Designing a nanobody against a Pseudoxanthomonas diphosphokinase

A binder at this site faces a mixed chemical problem: helices and loops place nonpolar side chains beside charged ones and exposed backbone. It must cover the greasy parts without stranding polar groups that would otherwise bond to water. The target is 2-amino-4-hydroxy-6-hydroxymethyldihydropteridine diphosphokinase from Pseudoxanthomonas, and the binder is a nanobody (VHH). Nothing here is measured in the laboratory; all structures and binding effects are computed predictions.

Target sequence: MTTRRYVLLLGSSLESPQVLRLAAELLSAQGLVEATSRCVQGPSVSAGDARHFHNQALVLACGLSPDALVPWLKATEAELGRVPGQAQCVIDIDLACECDAHGIVLWRDDAKLRHPLFVSLMQEVLDQLRGQPGS

Starting nanobody: QVQLVESGGGLVQAGGSLRLSCAASGFTEIIYAMYWYRQAPGKEREWVAAILLLLDHTEYADSVKGRFTISRDNAKNTVYLQMNSLKPEDTAVYYCYVFRGGEYWGQGTQVTVSA

Here is the predicted structure of the unmutated complex.
């Protein structure tokens, strides 16, 4: 079974960032969280949205293909209480890119990475992979 | 066996109140969220309320906000839906729902609000 590495973007408009930690715990059921960015709080990146968000990136190492991973990320959101139409964004978990063990990007989803904040968070976790001892 | 058991439905006049309960049992893992959905005849099932059990955070559909309150029993996997200022359009079967490694639905409890 081949290990694959994915950069995931986590977001929540709840006042506490604790849901991001719970999300990471659930994601660990399928693999290993190998890197985690700082958590950044700020206004929504969407025009006309008055909410504030906690945003964080992580790297998940697992054996799932993207076709299996994406539905599982949606399931993880649902386990944490996400339903369309809620006033707050309880949790968002987006697949931003796949990388190798050294943080080299294999492919990326440009739609998820339009805002510089998300590019910055992705780069932070990729840099952590480059700094790890060889093996 | 996993079970979700609803209770508390009934017939009530517009402006009245009802309290629904849902007890969850048989789950081997921690439940992070519990939900209420409802379905009126001839309509699609719709989300009503959610509670994040570990965070004590609640969310409501716009149509019930300010009238309905979801809460929980601290000692049990039991949630409640307090429904106040009921309207005829609230008439539906109300379902308790958990997503944990799959979907779990209760059998539903009928709420009927007469004009």
């Amino acid at each position: 079974m081949t290990t694959r590495r994915y950069v995931l973007l986590l977001g929540s408009s709840l006042e506490s960032p604790q849901v991001l930690r719970l999300a990471a715990e659930l994601l660990s059921a399928q693999g290993l969280v190998e890197a985690t960015s700082r958590c950044v709080q700020g206004p929504s990146v969407s025009a006309g949205d008055a909410r504030h968000f906690h945003n964080q990136a992580l790297v998940l190492a697992c054996g799932l293909s993207p076709d299996a991973l994406v539905p599982w990320l949606k399931a993880t959101e649902a386990e944490l209480g996400r339903v369309p139409g809620q006033a707050q964004c309880v949790i968002d978990i987006d697949l931003a890119c796949e990388c190798d063990a050294h943080g080299i990007v294999l492919w990326r989803d440009d739609a998820k990475l339009r805002h510089p904040l998300f590019v910055s968070l992705m780069q932070e976790v990729l840099d952590q992979l480059r700094g790890q001892p060889g093996s | 066996q996993v079970q979700l058991v609803e209770s508390g439905g009934g017939l009530v006049q517009a402006g009245g109140s009802l309290r629904l309960s849902c007890a969850a049992s048989g789950f081997t893992e921690i439940i992070y969220a519990m939900y209420w959905y409802r379905q009126a005849p001839g309509k699609e099932r719709e989300w009503v309320a959610a509670i994040l059990l570990l965070l004590d955070h609640t969310e409501y559909a716009d149509s019930v906000k300010g009238r309905f309150t979801i809460s929980r029993d601290n000692a049990k996997n039991t949630v409640y839906l307090q429904m106040n200022s009921l309207k005829p359009e609230d008439t539906a079967v109300y379902y308790c729902y958990v997503f944990r490694g799959g979907e779990y639905w209760g059998q539903g409890t009928q709420v009927t609000v007469s004009a």

Residues are numbered sequentially along each chain, not by an antibody scheme. Every substitution is made in the nanobody, and each trial is compared with the parent, the best design so far.

Trial 1. Leu52Ile and Leu54Glu in CDR2, with Gly101Arg in CDR3, are predicted to be beneficial. Ile52 rests against the target's Val90, as leucine does. Glu54 keeps the contact with target Leu22 and adds a salt bridge to Arg21, while position 101 still bonds to Glu79 through its backbone. Elsewhere, the binder's Ala33 reaches Leu80, and its Glu59 gains Val90 but loses a hydrogen bond to the Gln88 backbone. No single substitution can be credited, and all three enter the new parent.

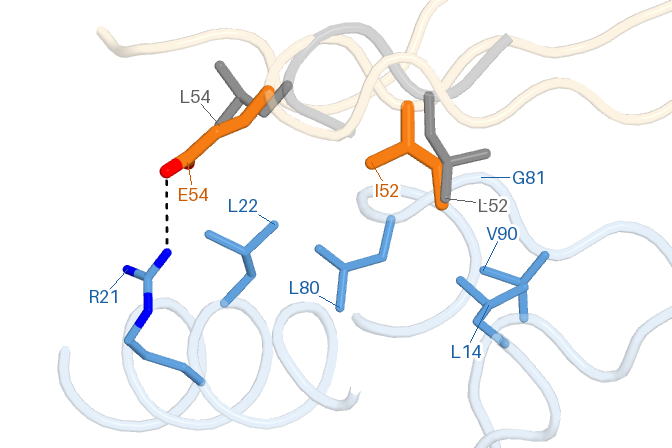
Leu52Ile and Leu54Glu with target Arg21, Leu22 and Val90; in close-ups, old side chains are gray, new ones orange and target residues blue. Here and below, any dashes link polar atoms that lie close in one sampled model; only those that persist from model to model count as bonds in the text.

Trial 2. With Tyr32Val in CDR1, Leu55Ile in CDR2 and Arg101Ile, predicted affinity is much lower. The parent's Tyr32 lies against target Leu22, Leu26 and Leu80 and hydrogen-bonds to Glu25, whereas the short valine reaches only Glu79 and Leu80. Ile55 retains target Gln18 but gives up Val19 and Leu22, and Ile101 preserves its backbone bond. The binder's Glu54 also ends up near the like-charged Glu25. Poorer coverage of the helix around Leu22 is a plausible cause, and the parent stays.

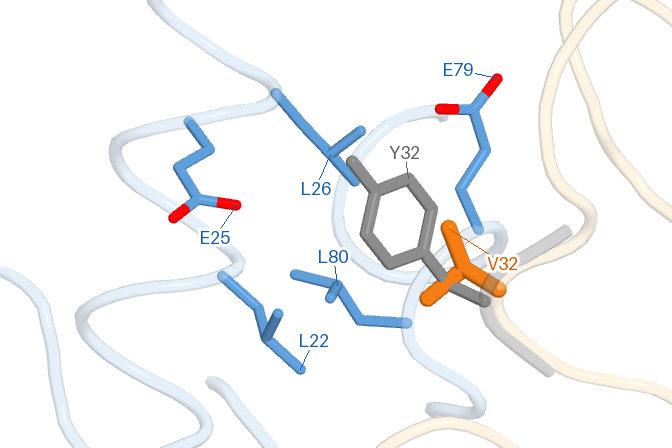
Tyr32Val with target Leu22, Glu25, Leu26, Glu79 and Leu80.

Trial 3. Tyr35Arg in CDR1, Ile52Gln and Phe99Leu in CDR3 are together predicted to be neutral. Like tyrosine, Arg35 lies over target Gly81 and Val83 and bonds to backbone, now at Ala78 and Arg82 instead of Ala78 and Gly81. Gln52 trades Val90 for a hydrogen bond to the Leu80 backbone, and Leu99 keeps Ala78 and Glu79 but loses Ala75. Gains and losses may cancel. None of the three is kept.

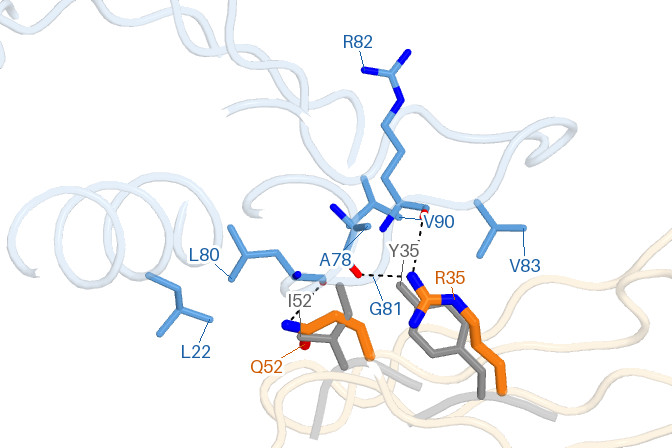
Tyr35Arg and Ile52Gln with target Ala78, Leu80, Gly81, Arg82, Val83 and Val90.

Trial 4. Ile52Ser makes the nanobody much less likely to bind, by the model. Serine bonds to the backbone of target Leu80 but leaves Val90, as does the binder's Glu59. Although Ala33 and Tyr35 also gain hydrogen bonds to target backbone, these apparently cannot repay the lost nonpolar bulk. Polar groups already have partners in water, so a new bond may add little. Isoleucine remains.

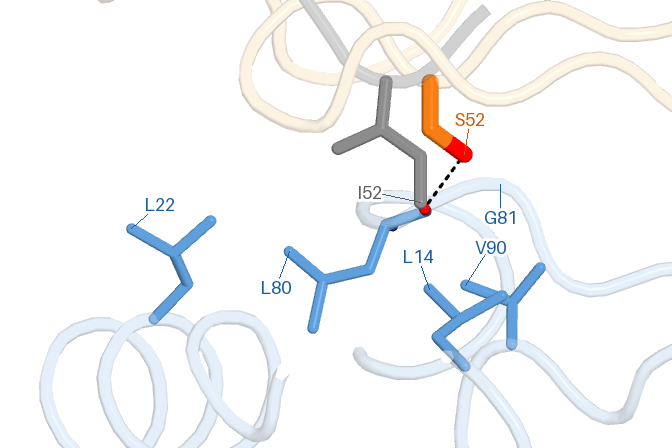
Ile52Ser with target Leu80, Gly81 and Val90.

Trial 5. The combination of Tyr35Phe, Glu59Lys in CDR2 and Arg101Tyr is predicted to be strongly deleterious. No reliable bound arrangement emerges, so only the old contacts can guide us. Phenylalanine lacks the hydroxyl with which Tyr35 can bond to target backbone, and lysine reverses the charge of a residue that touches target Gln86, Gln88 and Val90 and bonds to the Ala87 backbone. The cause cannot be assigned, and the set is discarded.

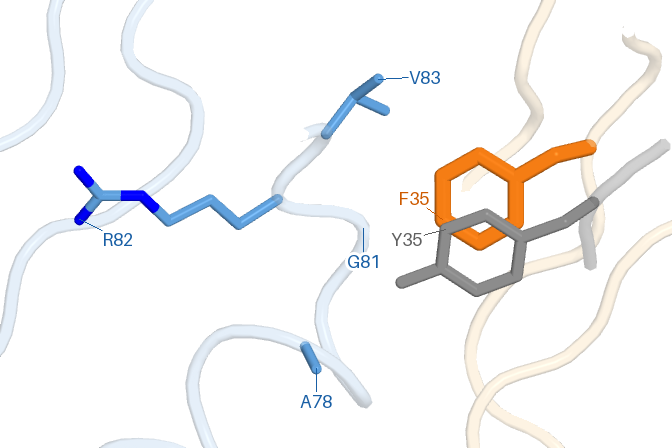
Tyr35Phe with target Ala78, Gly81, Arg82 and Val83.

Trial 6. Ile52Thr is inferior by the score. Like serine, threonine swaps contact with target Val90 for a bond to the Leu80 backbone. The penalty is smaller, perhaps because its extra methyl group restores some bulk. Size could also explain why the longer, polar glutamine is tolerated in trial 3, though other substitutions accompany it there. The parent keeps Ile52.

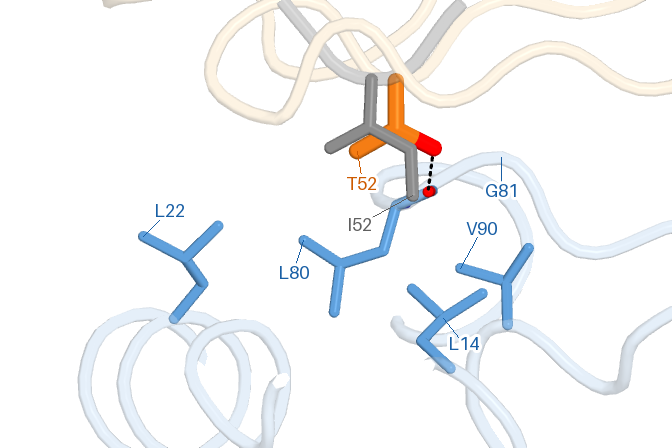
Ile52Thr with target Leu80, Gly81 and Val90.

Trial 7. Ile30Arg, in CDR1, is predicted to be helpful. Isoleucine has no consistent contact with the target, while the long, positive arginine forms a salt bridge with Glu25. Other contacts are unchanged, so the gain probably comes from this charge pair. Arg30 joins the parent.

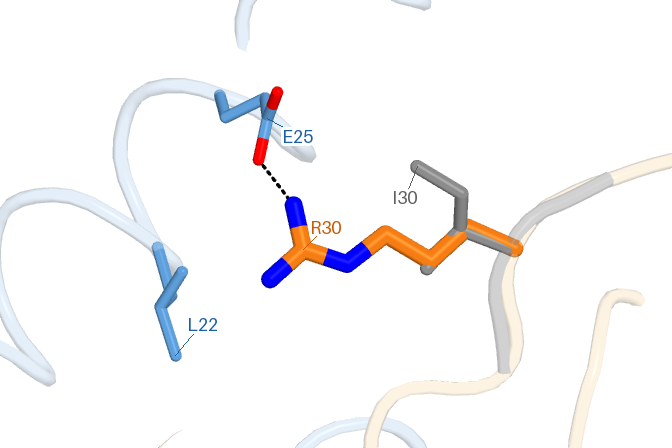
Ile30Arg with target Leu22 and Glu25.

Trial 8. For Tyr32Gln, predicted affinity is lower. Glutamine keeps only target Leu80, losing Leu22, Leu26 and the hydrogen bond to Glu25, and the binder's Arg30 loses its salt bridge as well. As with valine in trial 2, the likely lack is a broad ring that spans the leucines while presenting a hydroxyl to the acid. Tyr32 stays.

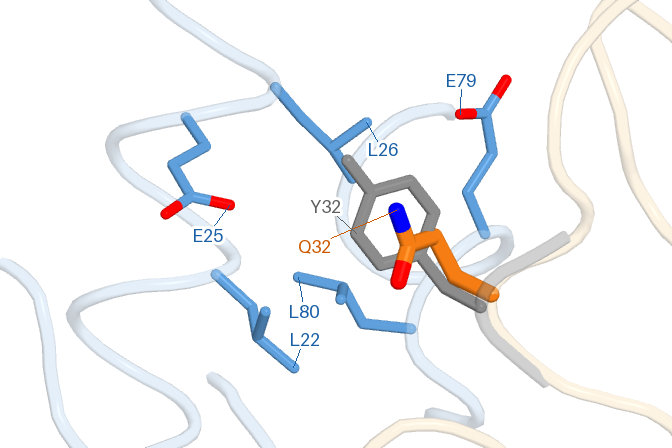
Tyr32Gln with target Leu22, Glu25, Leu26 and Leu80.

Trial 9. Phe99Arg is superior by the score. Both side chains lie against target Ala75, Ala78 and Glu79, and the binder's Arg100 loses its packing against Glu79 while keeping its salt bridge. These contacts do not explain the gain. Positive charge near Glu79 may help, although Arg99 forms no salt bridge itself. The substitution is carried forward.

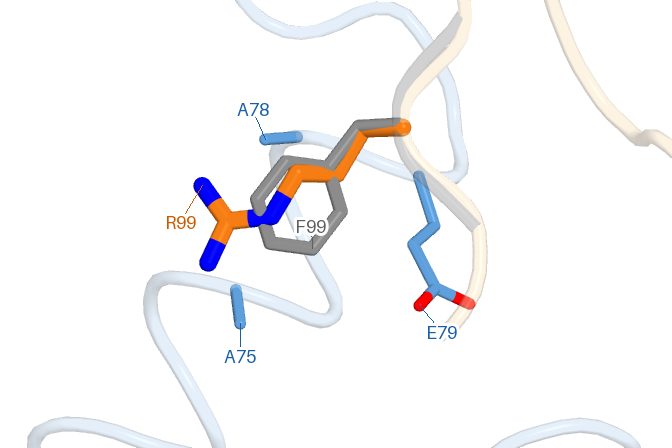
Phe99Arg with target Ala75, Ala78 and Glu79.

Trial 10. Tyr32Leu, Ile52Tyr and Leu55Thr are predicted to be very harmful, and the model cannot place the nanobody with confidence. All three alter residues that cover nonpolar target surface: the helical leucines, Val90, and Val19 with Leu22. Smaller side chains at 32 and 55 might leave gaps, and a ring at 52 might crowd its neighbors, but these effects cannot be separated. The parent is unchanged.

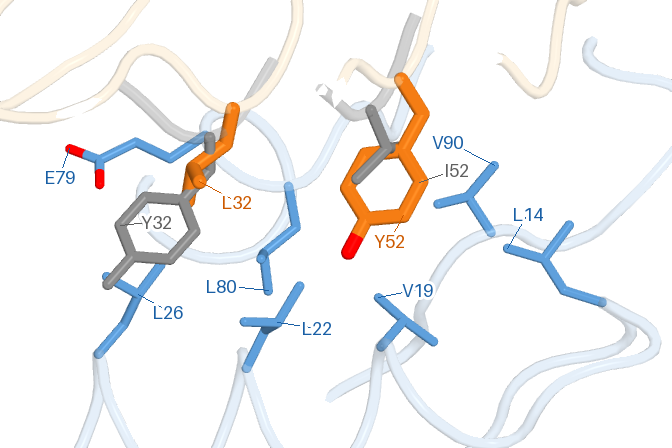
Ile52Tyr and Tyr32Leu with target Leu22, Leu26, Leu80 and Val90.

Trial 11. Arg100Val, in CDR3, leaves the design less likely to bind, by the model. Arginine forms a salt bridge with target Glu79, which the short, uncharged valine only grazes. The binder's Arg99 also loses contact with Glu79, and Tyr35 and Glu59 each lose a bond to target backbone. Arg100 thus appears to help seat the wider interface, and it is retained.

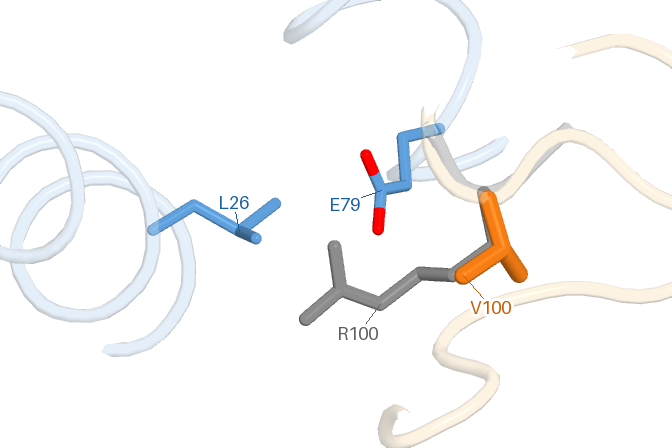
Arg100Val with target Leu26 and Glu79.

Trial 12. Glu54Pro is predicted to be harmless, though no improvement. The salt bridge to target Arg21 disappears, and proline sits against Leu22 instead. Either the charge pair is worth little or the nonpolar contact compensates, which cautions against attributing the gain in trial 1 to that bridge. Glu54 stays in the parent.

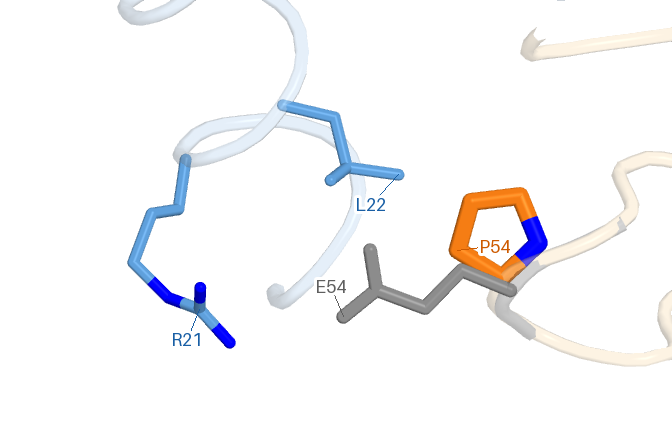
Glu54Pro with target Arg21 and Leu22.

Trial 13. Arg99Leu is predicted to be deleterious. Leucine touches the same target residues, Ala75, Ala78 and Glu79, while the binder's Arg30 comes close to the like-charged Arg21. With both leucine and phenylalanine trailing arginine, a preference for positive charge here becomes more plausible, though the contacts do not establish it. Arg99 is kept.

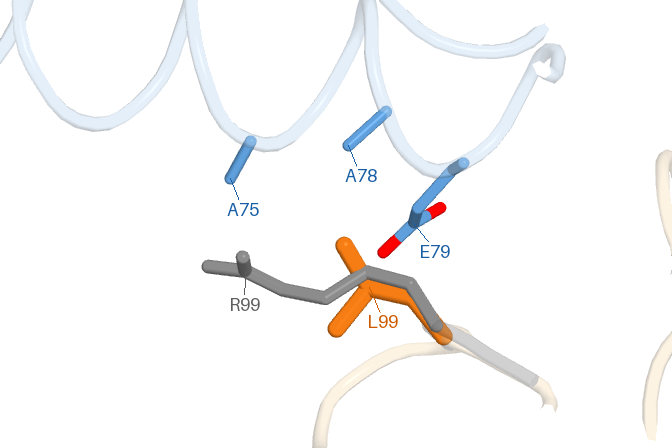
Arg99Leu with target Ala75, Ala78 and Glu79.

Trial 14. With Tyr35Ile, predicted affinity is about the same. Isoleucine retains only target Val83, giving up the Gly81 contact and hydrogen bonds to the backbone of Ala78, Gly81 and Arg82. The contacts do not explain why so much is lost so cheaply, but the result suggests that these bonds are dispensable. Tyr35 remains.

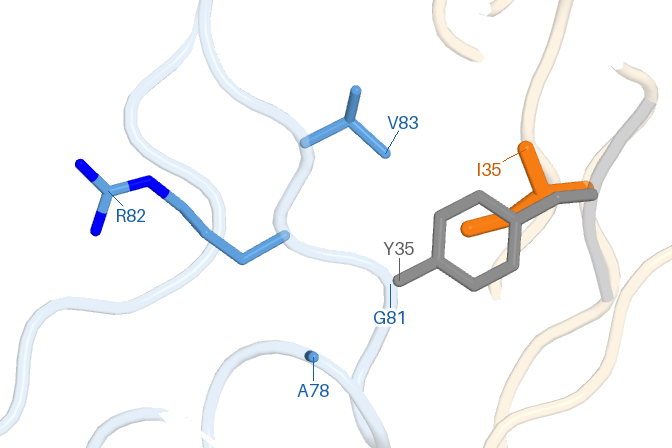
Tyr35Ile with target Ala78, Gly81, Arg82 and Val83.

Trial 15. Arg30Gly, Ala33Leu in CDR1 and Ile52Leu are far inferior by the score, with no dependable model of the complex. Glycine cannot form the salt bridge to target Glu25, and leucine may be too large where Ala33 meets Leu80. Leu52 contacts Val90 in the starting design, which makes it a less obvious suspect, but none of the three is tested alone. All are dropped.

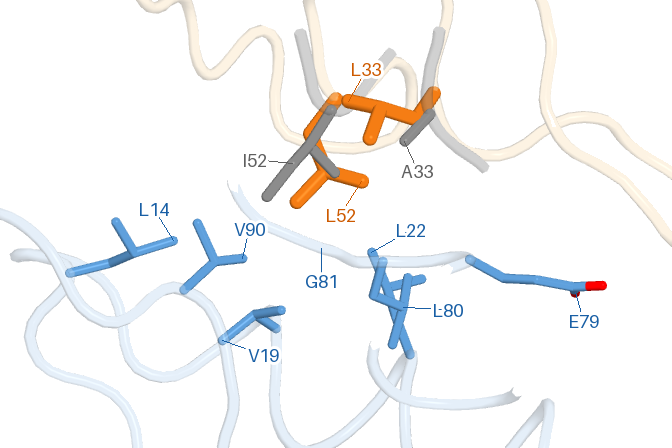
Ile52Leu and Ala33Leu with target Leu80, Gly81 and Val90.

The best design overall comes from trial 9 and carries Ile30Arg, Leu52Ile, Leu54Glu, Phe99Arg and Gly101Arg. Its interface is modelled with confidence, and it is far more likely to bind than the starting nanobody, by the model.

Final nanobody: QVQLVESGGGLVQAGGSLRLSCAASGFTERIYAMYWYRQAPGKEREWVAAIILELDHTEYADSVKGRFTISRDNAKNTVYLQMNSLKPEDTAVYYCYVRRRGEYWGQGTQVTVSA

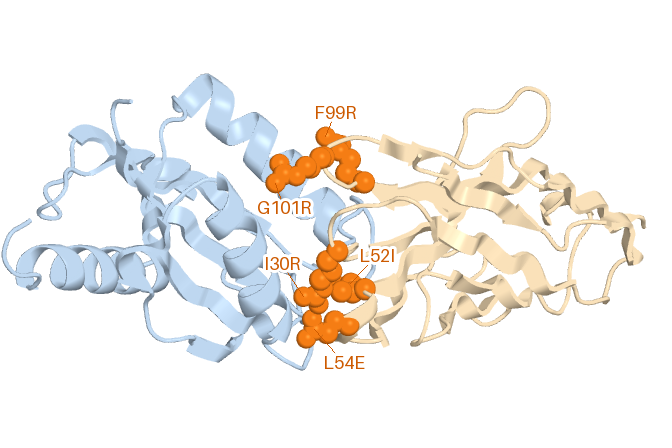
The whole final complex, with the target pale blue, the nanobody pale orange and side chains that differ from the start as orange spheres.

For this target, the predictions favor nonpolar coverage combined with positive charge facing the glutamates. They favor tyrosine at binder position 32, across the target's Leu22, Leu26 and Leu80, and a bulky nonpolar residue such as isoleucine at 52, against Val90. Arginine is preferred at 30, beside target Glu25, and at 99 and 100, beside Glu79. Binder positions 35 and 54 appear more permissive. The binder's Ala33, Leu55, Glu59 and Arg101 contact the target but are changed only in combinations, so their individual requirements remain uncertain. The predictions argue against losing the ring at 32, replacing the favored arginines with nonpolar residues, and putting a small polar side chain at 52, even when it gains a hydrogen bond.